Designing a minibinder against eukaryotic translation initiation factor 5A

A binder for this site had to cover exposed aromatic and aliphatic side chains on a β-sheet while accommodating the acidic and basic groups around them. Burying nonpolar surface is favorable, but stripping water from a charge is costly unless a partner replaces it. The target was eukaryotic translation initiation factor 5A from Anaeramoeba flamelloides. All structures and all gains or losses in binding described here were computed, and none was checked by experiment.

Target sequence: MEFKQKELRFFSVGEIIKIQDKLHTICSIKSVKTGKHGNLKCMFIVKDIITCQKSQKMEKSTMVYDHLECKKENYIVYDIDAEYVYLQGKDSELERRQLPSQYNYDSIISQLKKGLTIKMEEYKHQDQIICLLIQNY

Starting binder: GRMSISELLQELRALEAEAGYEQEPVIEARRELREYVDALARSRSGRERKRLKRELRRMMERYIEILRRIVEEQRRRRQ

Modelled complex:
């Protein structure tokens, strides 16, 4: 896995950022000025890709972080069992992936039984799946 | 003309939602979709994948017909 480094101010929503040896997606980021002549800071919300836990942080805009360049693909979840999530992708291709352990099977199956649309984002780096995230989880 | 795979999937999902996910034909249709994906993952040739896709189409057409009848009956009972 090959990380590149850049300053916080150059990150965008949806990118993968490494903080304290854990990978996160950026949910929001904005610049904040701390007074007339104050340092420029970024206020940002991140979501841990393993636990889905969100946290808000404020750091200098020039703080350097590792990031991972990823391709993102969107899927619709049409079914789930104890082992797999079943996905519909572009061009109506039907696929499956191992169900990530952080997701509650009973909650997902309940939503599907109500006819709700569940969207999933797949992040890949150099053709390796980094994570599968349910949109708005 | 003939519905595309995408149109069949869209129609099937809409009918399943209206009929109710506890309906036996809905449960069966979803199981067959899972079996197709499993078979596709194990397939070893383009010829086998083409055969699986043709079988998928036929299966979806059958369940769409069944579910349309169920939905029609449900709508009549609500009038």
């Amino acid at each position: 896995m090959e990380f590149k480094q850049k300053e916080l101010r150059f990150f965008s929503v949806g990118e993968i950022i490494k903080i304290q040896d854990k990978l996160h997606t950026i949910c929001s980021i904005k610049s904040v000025k701390t007074g007339k002549h104050g340092n420029l800071k970024c206020m940002f919300i991140v979501k841990d890709i393993i636990t889905c836990q969100k946290s808000q942080k404020m750091e200098k805009s020039t703080m350097v972080y590792d990031h991972l360049e990823c391709k993102k693909e969107n899927y619709i979840v049409y079914d789930i069992d104890a082992e797999y999530v079943y996905l519909q992708g572009k061009d109506s291709e039907l696929e499956r992936r191992q169900l990530p352990s952080q997701y509650n099977y009973d909650s997902i199956i309940s939503q599907l039984k109500k006819g709700l649309t569940i969207k999933m984002e797949e992040y890949k780096h150099q053709d390796q799946i980094i994570c599968l995230l349910i949109q708005n989880y | 003309g003939r519905m595309s795979i995408s149109e069949l999937l869209q129609e099937l999902r809409a009918l399943e939602a209206e009929a109710g996910y506890e309906q036996e034909p809905v449960i069966e249709a979803r199981r067959e979709l899972r079996e197709y994906v499993d078979a596709l993952a194990r397939s070893r040739s383009g010829r086998e994948r083409k055969r699986l896709k043709r079988e998928l189409r036929r299966m979806m057409e059958r369940y769409i017909e069944i579910l349309r009848r169920i939905v029609e009956e449900q709508r009549r009972r609500r009038q």

The binder was helical, with 79 residues. Its first helix and the following loop reached the target's Gln88, Ser92, Leu94, Leu112 and Lys113, while its second helix lay across Tyr78, Asp79, Tyr86 and Leu94 through Arg96. Each mutant was built from, and compared with, the best binder so far, called the working design. Below, residues numbered 76 or higher belong to the target, and all others to the binder.

Leu9→Tyr + Val37→Tyr + Asp38→Ser scored far below the starting design. Leu9 had rested on the target's Gln88 and Leu94, Val37 had nestled among Tyr86, Leu94, Glu95 and Arg96, and Asp38 had paired with Arg96. The mutant could not be placed reliably on the target. Crowding by the tyrosines and loss of the charge pair were both plausible causes.

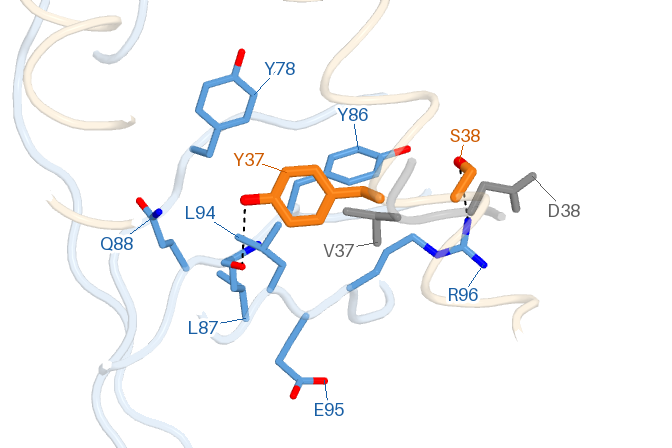
Val37→Tyr and Asp38→Ser near the target's Tyr86, Leu94 and Arg96, with old side chains gray, new ones orange and target residues blue. Dashes in these pictures mark polar contacts in a single prediction; the text counts only contacts that most of the models share.

Arg30→Ile + Leu33→Phe ranked much lower and gave no dependable complex. On the second helix, Arg30 had formed a salt bridge with the target's Asp79, and Leu33 had leaned on Tyr78. Isoleucine cannot pair with a carboxylate, and phenylalanine may have needed more room than was available.

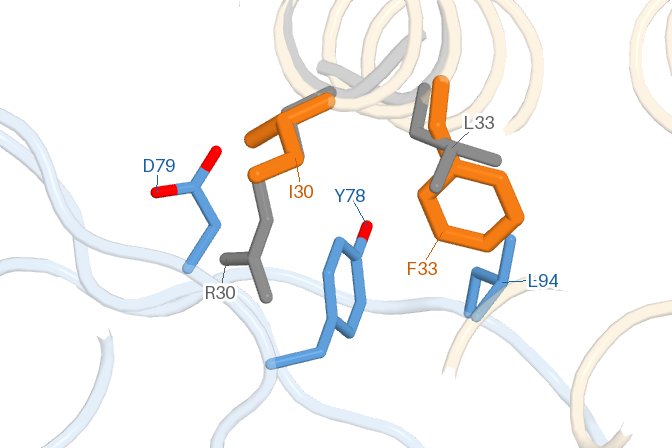
Leu33→Phe and Arg30→Ile, overlaid on the earlier pose, with the target's Tyr78, Asp79 and Leu94.

Predicted affinity fell sharply with Arg13→Ser + Glu22→Phe + Leu33→Phe, whose position on the target was uncertain. Arg13 had hydrogen-bonded to Gln88, whereas the loop residue Glu22 had no lasting contact. The recurrence of Phe33 cast suspicion on a ring there, without proving it responsible.

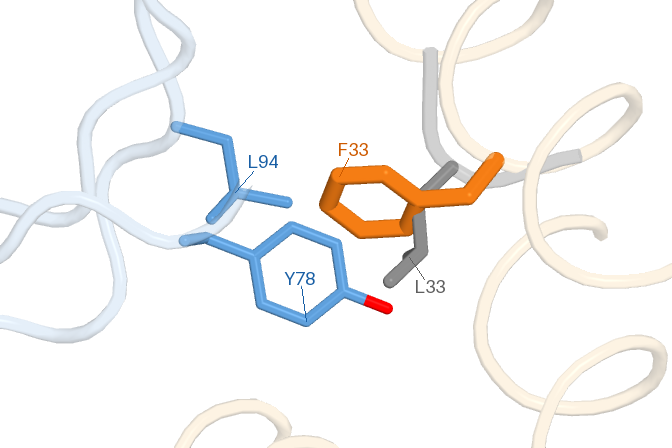
Leu33→Phe beside the target's Tyr78 and Leu94.

Arg30→Phe + Leu33→Tyr + Val37→Phe was a far poorer predicted binder, with no trustworthy pose. It removed Arg30's bridge to Asp79 and put rings where aliphatic side chains had met Tyr78 and Tyr86. An aromatic target surface evidently did not guarantee room for aromatic partners.

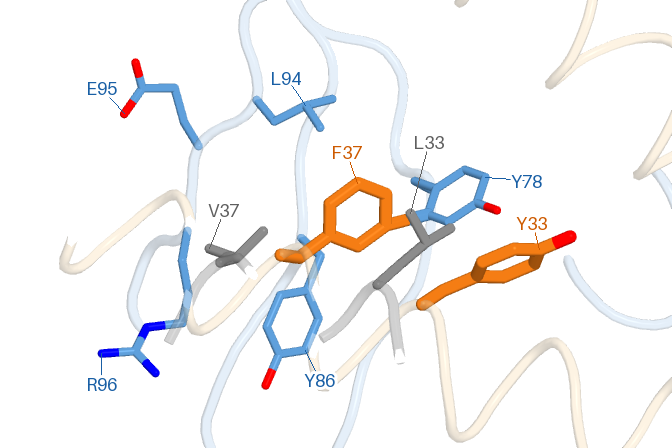
Val37→Phe and Leu33→Tyr with the target's Tyr78, Tyr86 and Leu94.

Arg13→Met + Leu40→Tyr scored about level with the working design and was not kept. Met13 exchanged the hydrogen bond to Gln88 for packing on Tyr78, perhaps an even trade. Leu40 had only grazed Leu94, and Tyr40 found no steady partner.

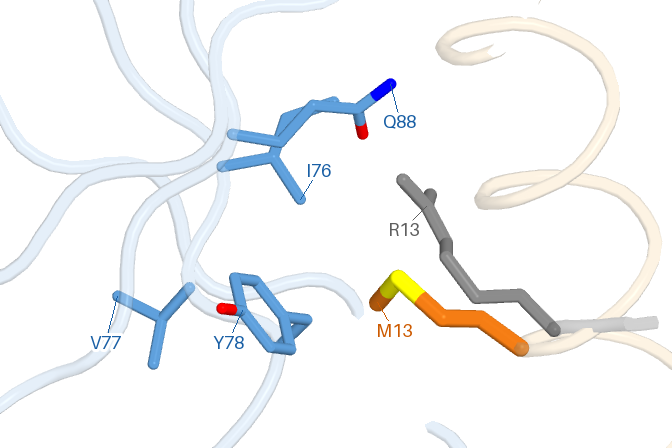
Arg13→Met near the target's Tyr78 and Gln88.

Arg34→Gly + Val37→Met was predicted to weaken binding greatly, and no convincing complex emerged. Arg34, on the second helix, had both lain against the target's Asp79 and Tyr86 and salt-bridged to Asp79. Glycine offers neither interaction and tends to destabilize helices, while methionine may have overfilled the space around Val37.

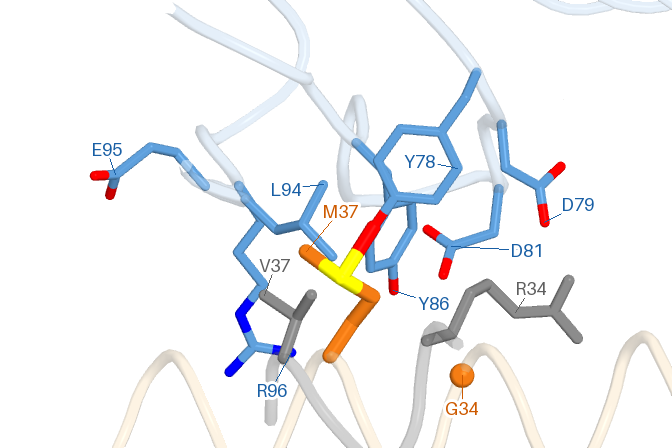
Val37→Met and Arg34→Gly facing the target's Asp79, Tyr86 and Leu94.

Leu9→Ile + Leu33→Ile ranked higher and became the working design. The isoleucines kept the leucines' partners: Gln88 and Leu94 for position 9, Tyr78 for position 33. Elsewhere, Asp38 gained a hydrogen bond to Tyr86, Ala41 met Arg96, Tyr36 left Leu94, and the binder's Arg42 came close to the like-charged Arg96. Changing shape at constant size may have reseated the helices, though neither mutation could be credited alone.

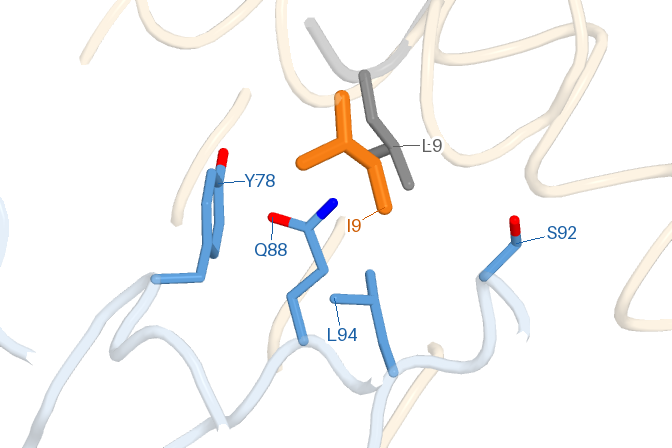
Leu9→Ile among the target's Tyr78, Gln88 and Leu94.

With Tyr21→Glu + Val37→Asp, predicted affinity dropped steeply and the binding pose became unreliable. Tyr21, in the loop, had packed against the target's Lys113. Aspartate at position 37 would put a charge against Leu94 and near Glu95. Since larger residues had also fared badly there, the position seemed to need both small size and nonpolar character.

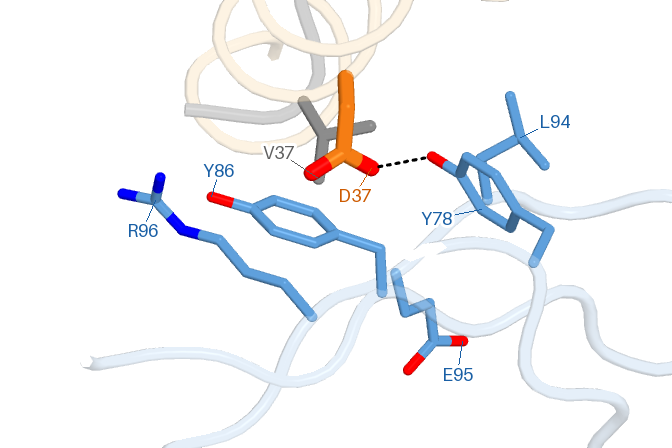
Val37→Asp near the target's Tyr86, Leu94, Glu95 and Arg96.

Arg42→Glu + Met59→Ala was predicted to strengthen binding, and both mutations were carried forward. Glu42 replaced the repulsion from the target's Arg96 with a salt bridge. Position 59, on the third helix, had no steady target contact before or after, although neighboring Met60 now reached Leu94. Arg13 also shifted from Tyr78 to a hydrogen bond with Thr117. The charge reversal was the likeliest explanation, but it was not tested separately.

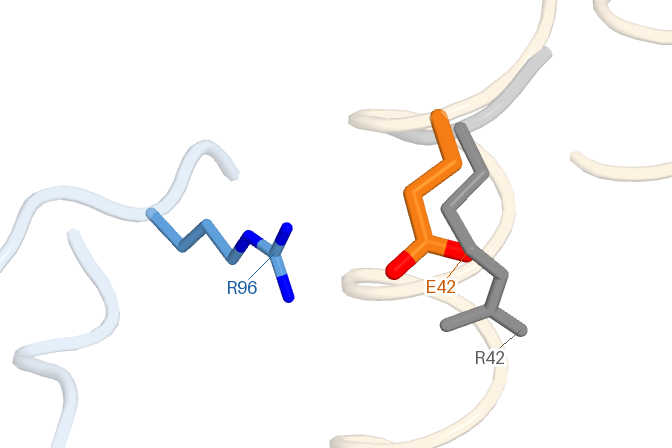
Arg42→Glu beside the target's Arg96.

Ile5→Arg + Arg13→Glu + Arg30→Lys scored far below the working design. Arg5 kept Ile5's contact with Ser92 and added packing and a backbone hydrogen bond to Asp91. Glu13 still bonded to Thr117, and Lys30 preserved Arg30's contacts, including the Asp79 salt bridge. Ile9 lost Tyr78 and Leu94, while Leu12 and Tyr63 picked up Tyr78. The first helix may have slipped, but the contacts did not readily explain so large a drop.

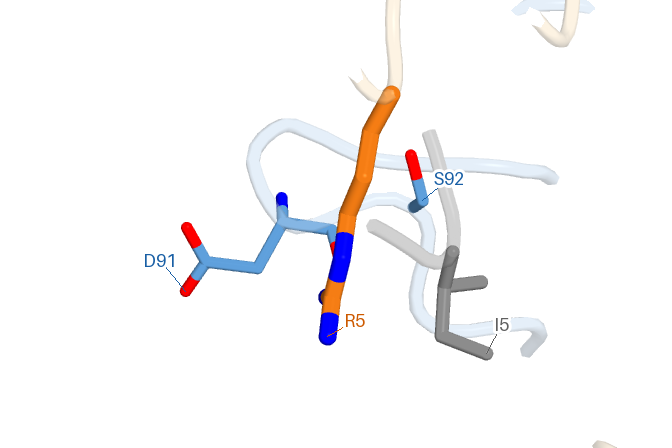
Ile5→Arg by the target's Asp91 and Ser92, with the old binder overlaid on the new pose.

Ser6→Tyr + Arg13→Met + Glu22→Leu also ranked much lower. Hydrogen bonds from Ser6 to Gln88 and Arg13 to Thr117 gave way to packing, Tyr6 on Gln88 and Met13 on Ile76 and Tyr78. Leu22 merely brushed Lys113, with which Glu22 had by then formed a salt bridge. Ile5 gained Leu94, but Met60 lost it, and Arg30 lost a hydrogen bond to Tyr78's backbone. Because Met13 had been tolerated earlier, the other mutations looked more suspect.

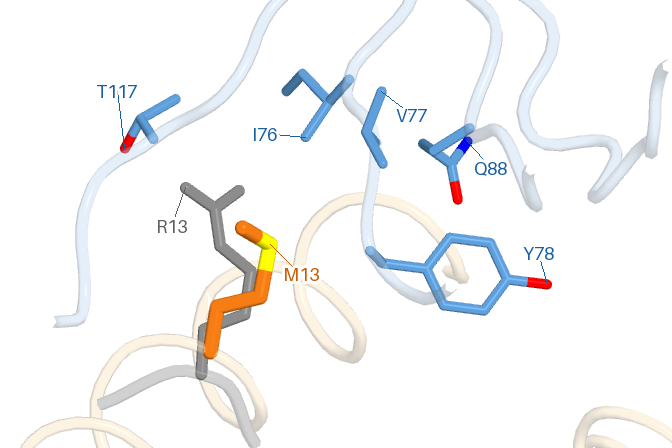
Arg13→Met near the target's Ile76, Tyr78 and Thr117.

Ser6→Gly + Glu16→Trp + Ala17→Val, all in the first helix, gave a better predicted binder and became the working design. Gly6 bonded to Gln88 through its backbone, Val17 made a new contact with the target's Gly115, and Trp16, like Glu16, only skimmed Tyr78. Ile5 reached Leu94, while Arg13 left Thr117 for Tyr78 and the backbone of Leu112. Tyr21 and Arg30 lost hydrogen bonds to the target's backbone. The gain may have come from the whole helix settling differently.

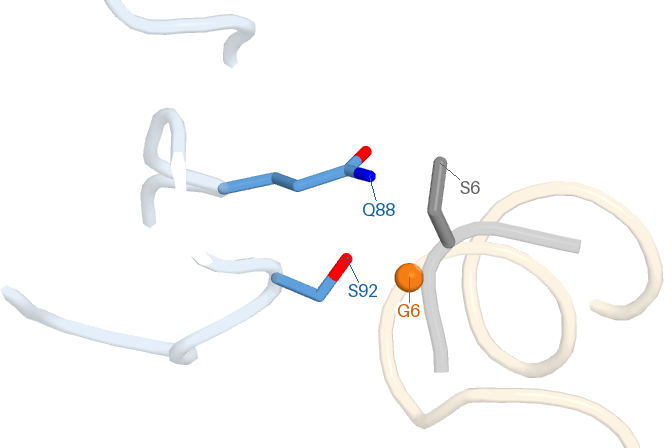
Ser6→Gly next to the target's Gln88 and Ser92.

Tyr21→Arg + Arg34→Ala + Leu56→Met lowered predicted affinity greatly, leaving no credible pose. Tyr21 had covered Leu112 and Lys113, where arginine would bring like charges together. Alanine could not replace Arg34, which now bridged to both Asp79 and Asp81. Leu56, on the third helix, had scarcely reached Leu94 and seemed the least likely cause.

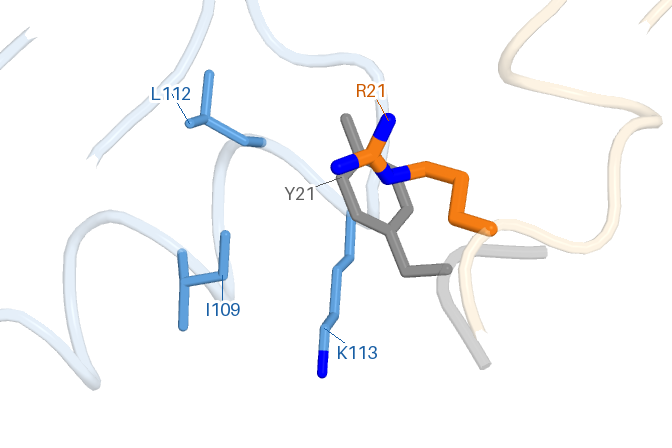
Tyr21→Arg, overlaid on the earlier pose, with the target's Ile109, Leu112 and Lys113.

Val17→Ile + Arg34→Thr + Leu56→Ile scored far lower and could not be docked with confidence. The changes beside Gly115 and Leu94 were conservative, whereas threonine lacked the reach and charge to serve Asp79 and Asp81. That pointed again to Arg34.

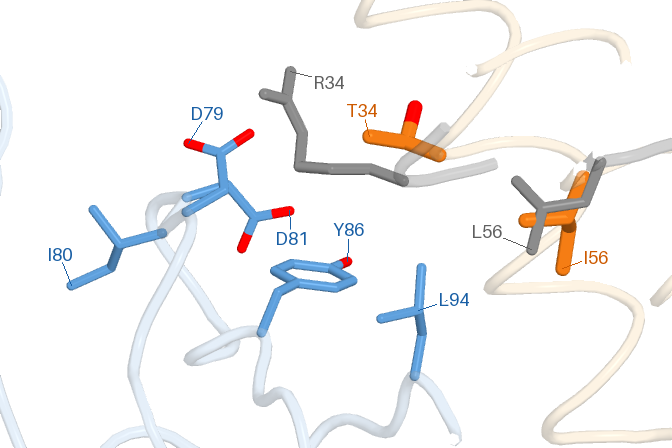
Arg34→Thr and Leu56→Ile, overlaid on the earlier pose, with the target's Asp79, Asp81, Tyr86 and Leu94.

Gln10→Ala + Arg30→Phe + Arg34→Ile was predicted to bind much more weakly. Ala10 gave up only a marginal contact with Gln88. Phe30 hardly reached Tyr78 or Asp79, and Ile34 still packed on Asp79 and Tyr86, but the arginines' salt bridges were gone. Asp38 also lost its packing on Arg96. Nonpolar contact apparently could not compensate for leaving the aspartates unpaired.

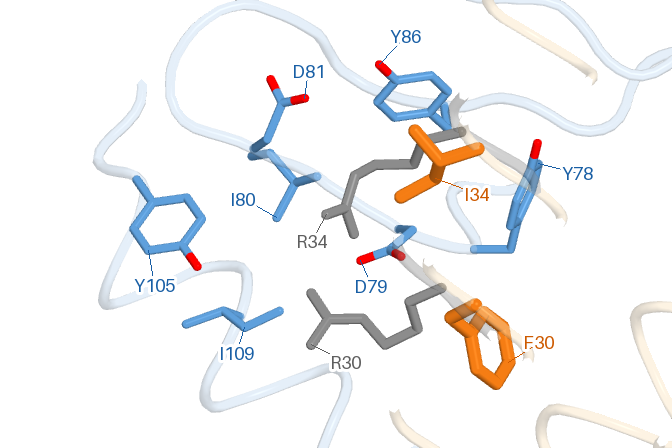
Arg34→Ile and Arg30→Phe facing the target's Asp79, Asp81 and Tyr86.

Gln10→Ala + Arg13→Lys left predicted affinity essentially unchanged and was not adopted. Lys13 retained Tyr78 but lost Arg13's packing on Leu112 and its hydrogen bonds to the backbone of Leu112 and Leu116, so those contacts appeared dispensable. Ala10 again had no steady contact, and its tolerance here implicated the substitutions at 30 and 34 in the preceding mutant.

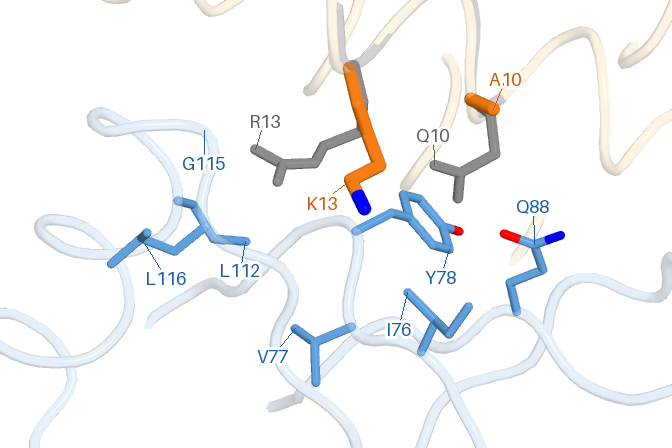
Arg13→Lys and Gln10→Ala near the target's Tyr78, Gln88, Leu112 and Leu116.

Gly6→Ala + Val17→Ala ranked about the same as the working design, which stayed in place. Ala6 packed on Gln88 instead of hydrogen-bonding to it, Ala17 only lightly touched Leu112, Lys113 and Gly115, and Arg13 lost Leu112. Neither Gly6 nor Val17 therefore seemed essential to the earlier gain.

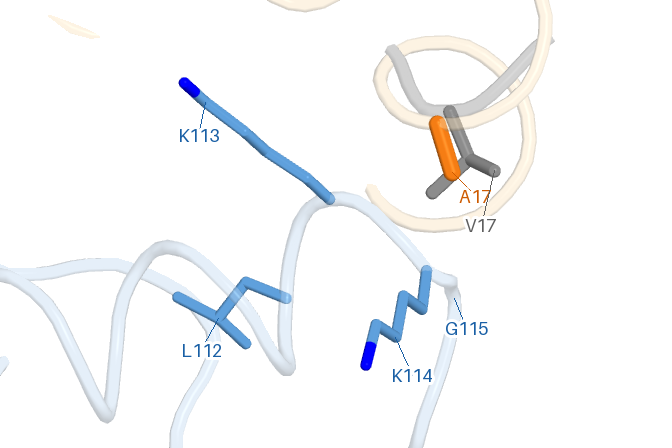
Val17→Ala beside the target's Leu112, Lys113 and Gly115.

Arg30→His + Arg34→Met scored below the working design. His30 replaced the salt bridge to Asp79 with a hydrogen bond, and Met34 packed on Tyr78, Asp79 and Tyr86 without pairing with either aspartate. Ile9 lost Gln88, Arg13 its packing on Leu112, and Val37 lost Glu95. The decline was milder than with Phe30 and Ile34, perhaps because a polar partner for Asp79 remained.

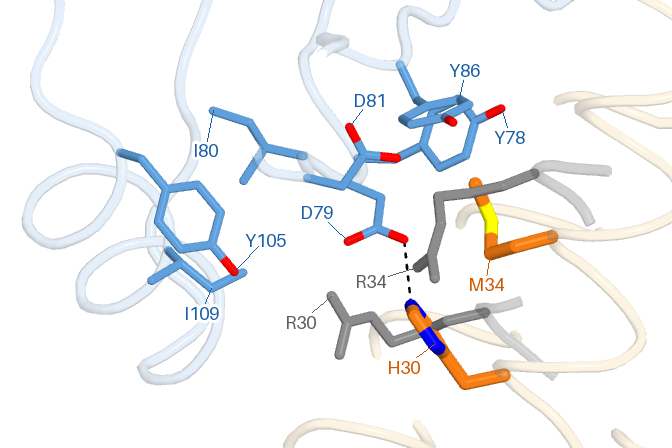
Arg34→Met and Arg30→His with the target's Tyr78, Asp79, Asp81 and Tyr86.

The best design overall carried Ser6→Gly + Leu9→Ile + Glu16→Trp + Ala17→Val + Leu33→Ile + Arg42→Glu + Met59→Ala. It ranked far higher than the starting design, and its interface was modelled with confidence.

Final binder: GRMSIGELIQELRALWVEAGYEQEPVIEARREIREYVDALAESRSGRERKRLKRELRRAMERYIEILRRIVEEQRRRRQ

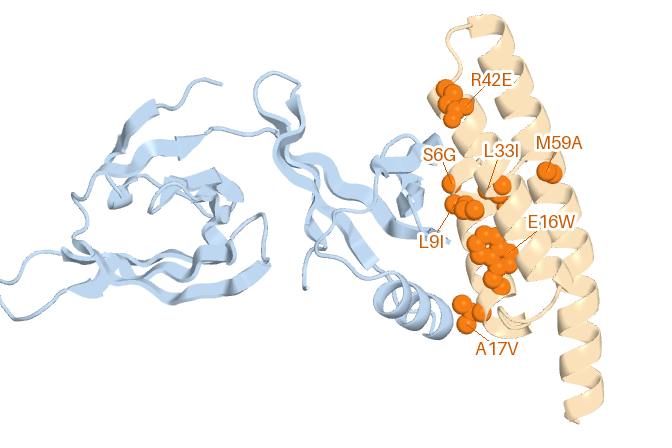
The final complex, with the target pale blue, the binder pale orange and side chains that differ from the start shown as orange spheres.

The predictions favored a compact nonpolar center flanked by matched charges. Binder Ile9 and Val37, helped by Ile5 and Met60, covered the target's Tyr78, Tyr86 and Leu94, while Tyr21 lay on Leu112 and Lys113. The target's Asp79 and Asp81 were best served by long, positive side chains, Arg30 and especially Arg34. Its Arg96 was best met by acids at 38 and 42, and the binder's Lys53 paired with Glu93. Positions 10, 13 and 17 allowed some variation, and position 6 accepted small residues.

The predictions argued against aromatic rings at 9, 33 and 37, a larger or charged residue at 37, a charge in place of Tyr21, a positive charge facing Arg96, and trading the salt bridges at 30 and 34 for nonpolar packing. Because the mutations came in groups, these preferences were inferences from patterns across mutants.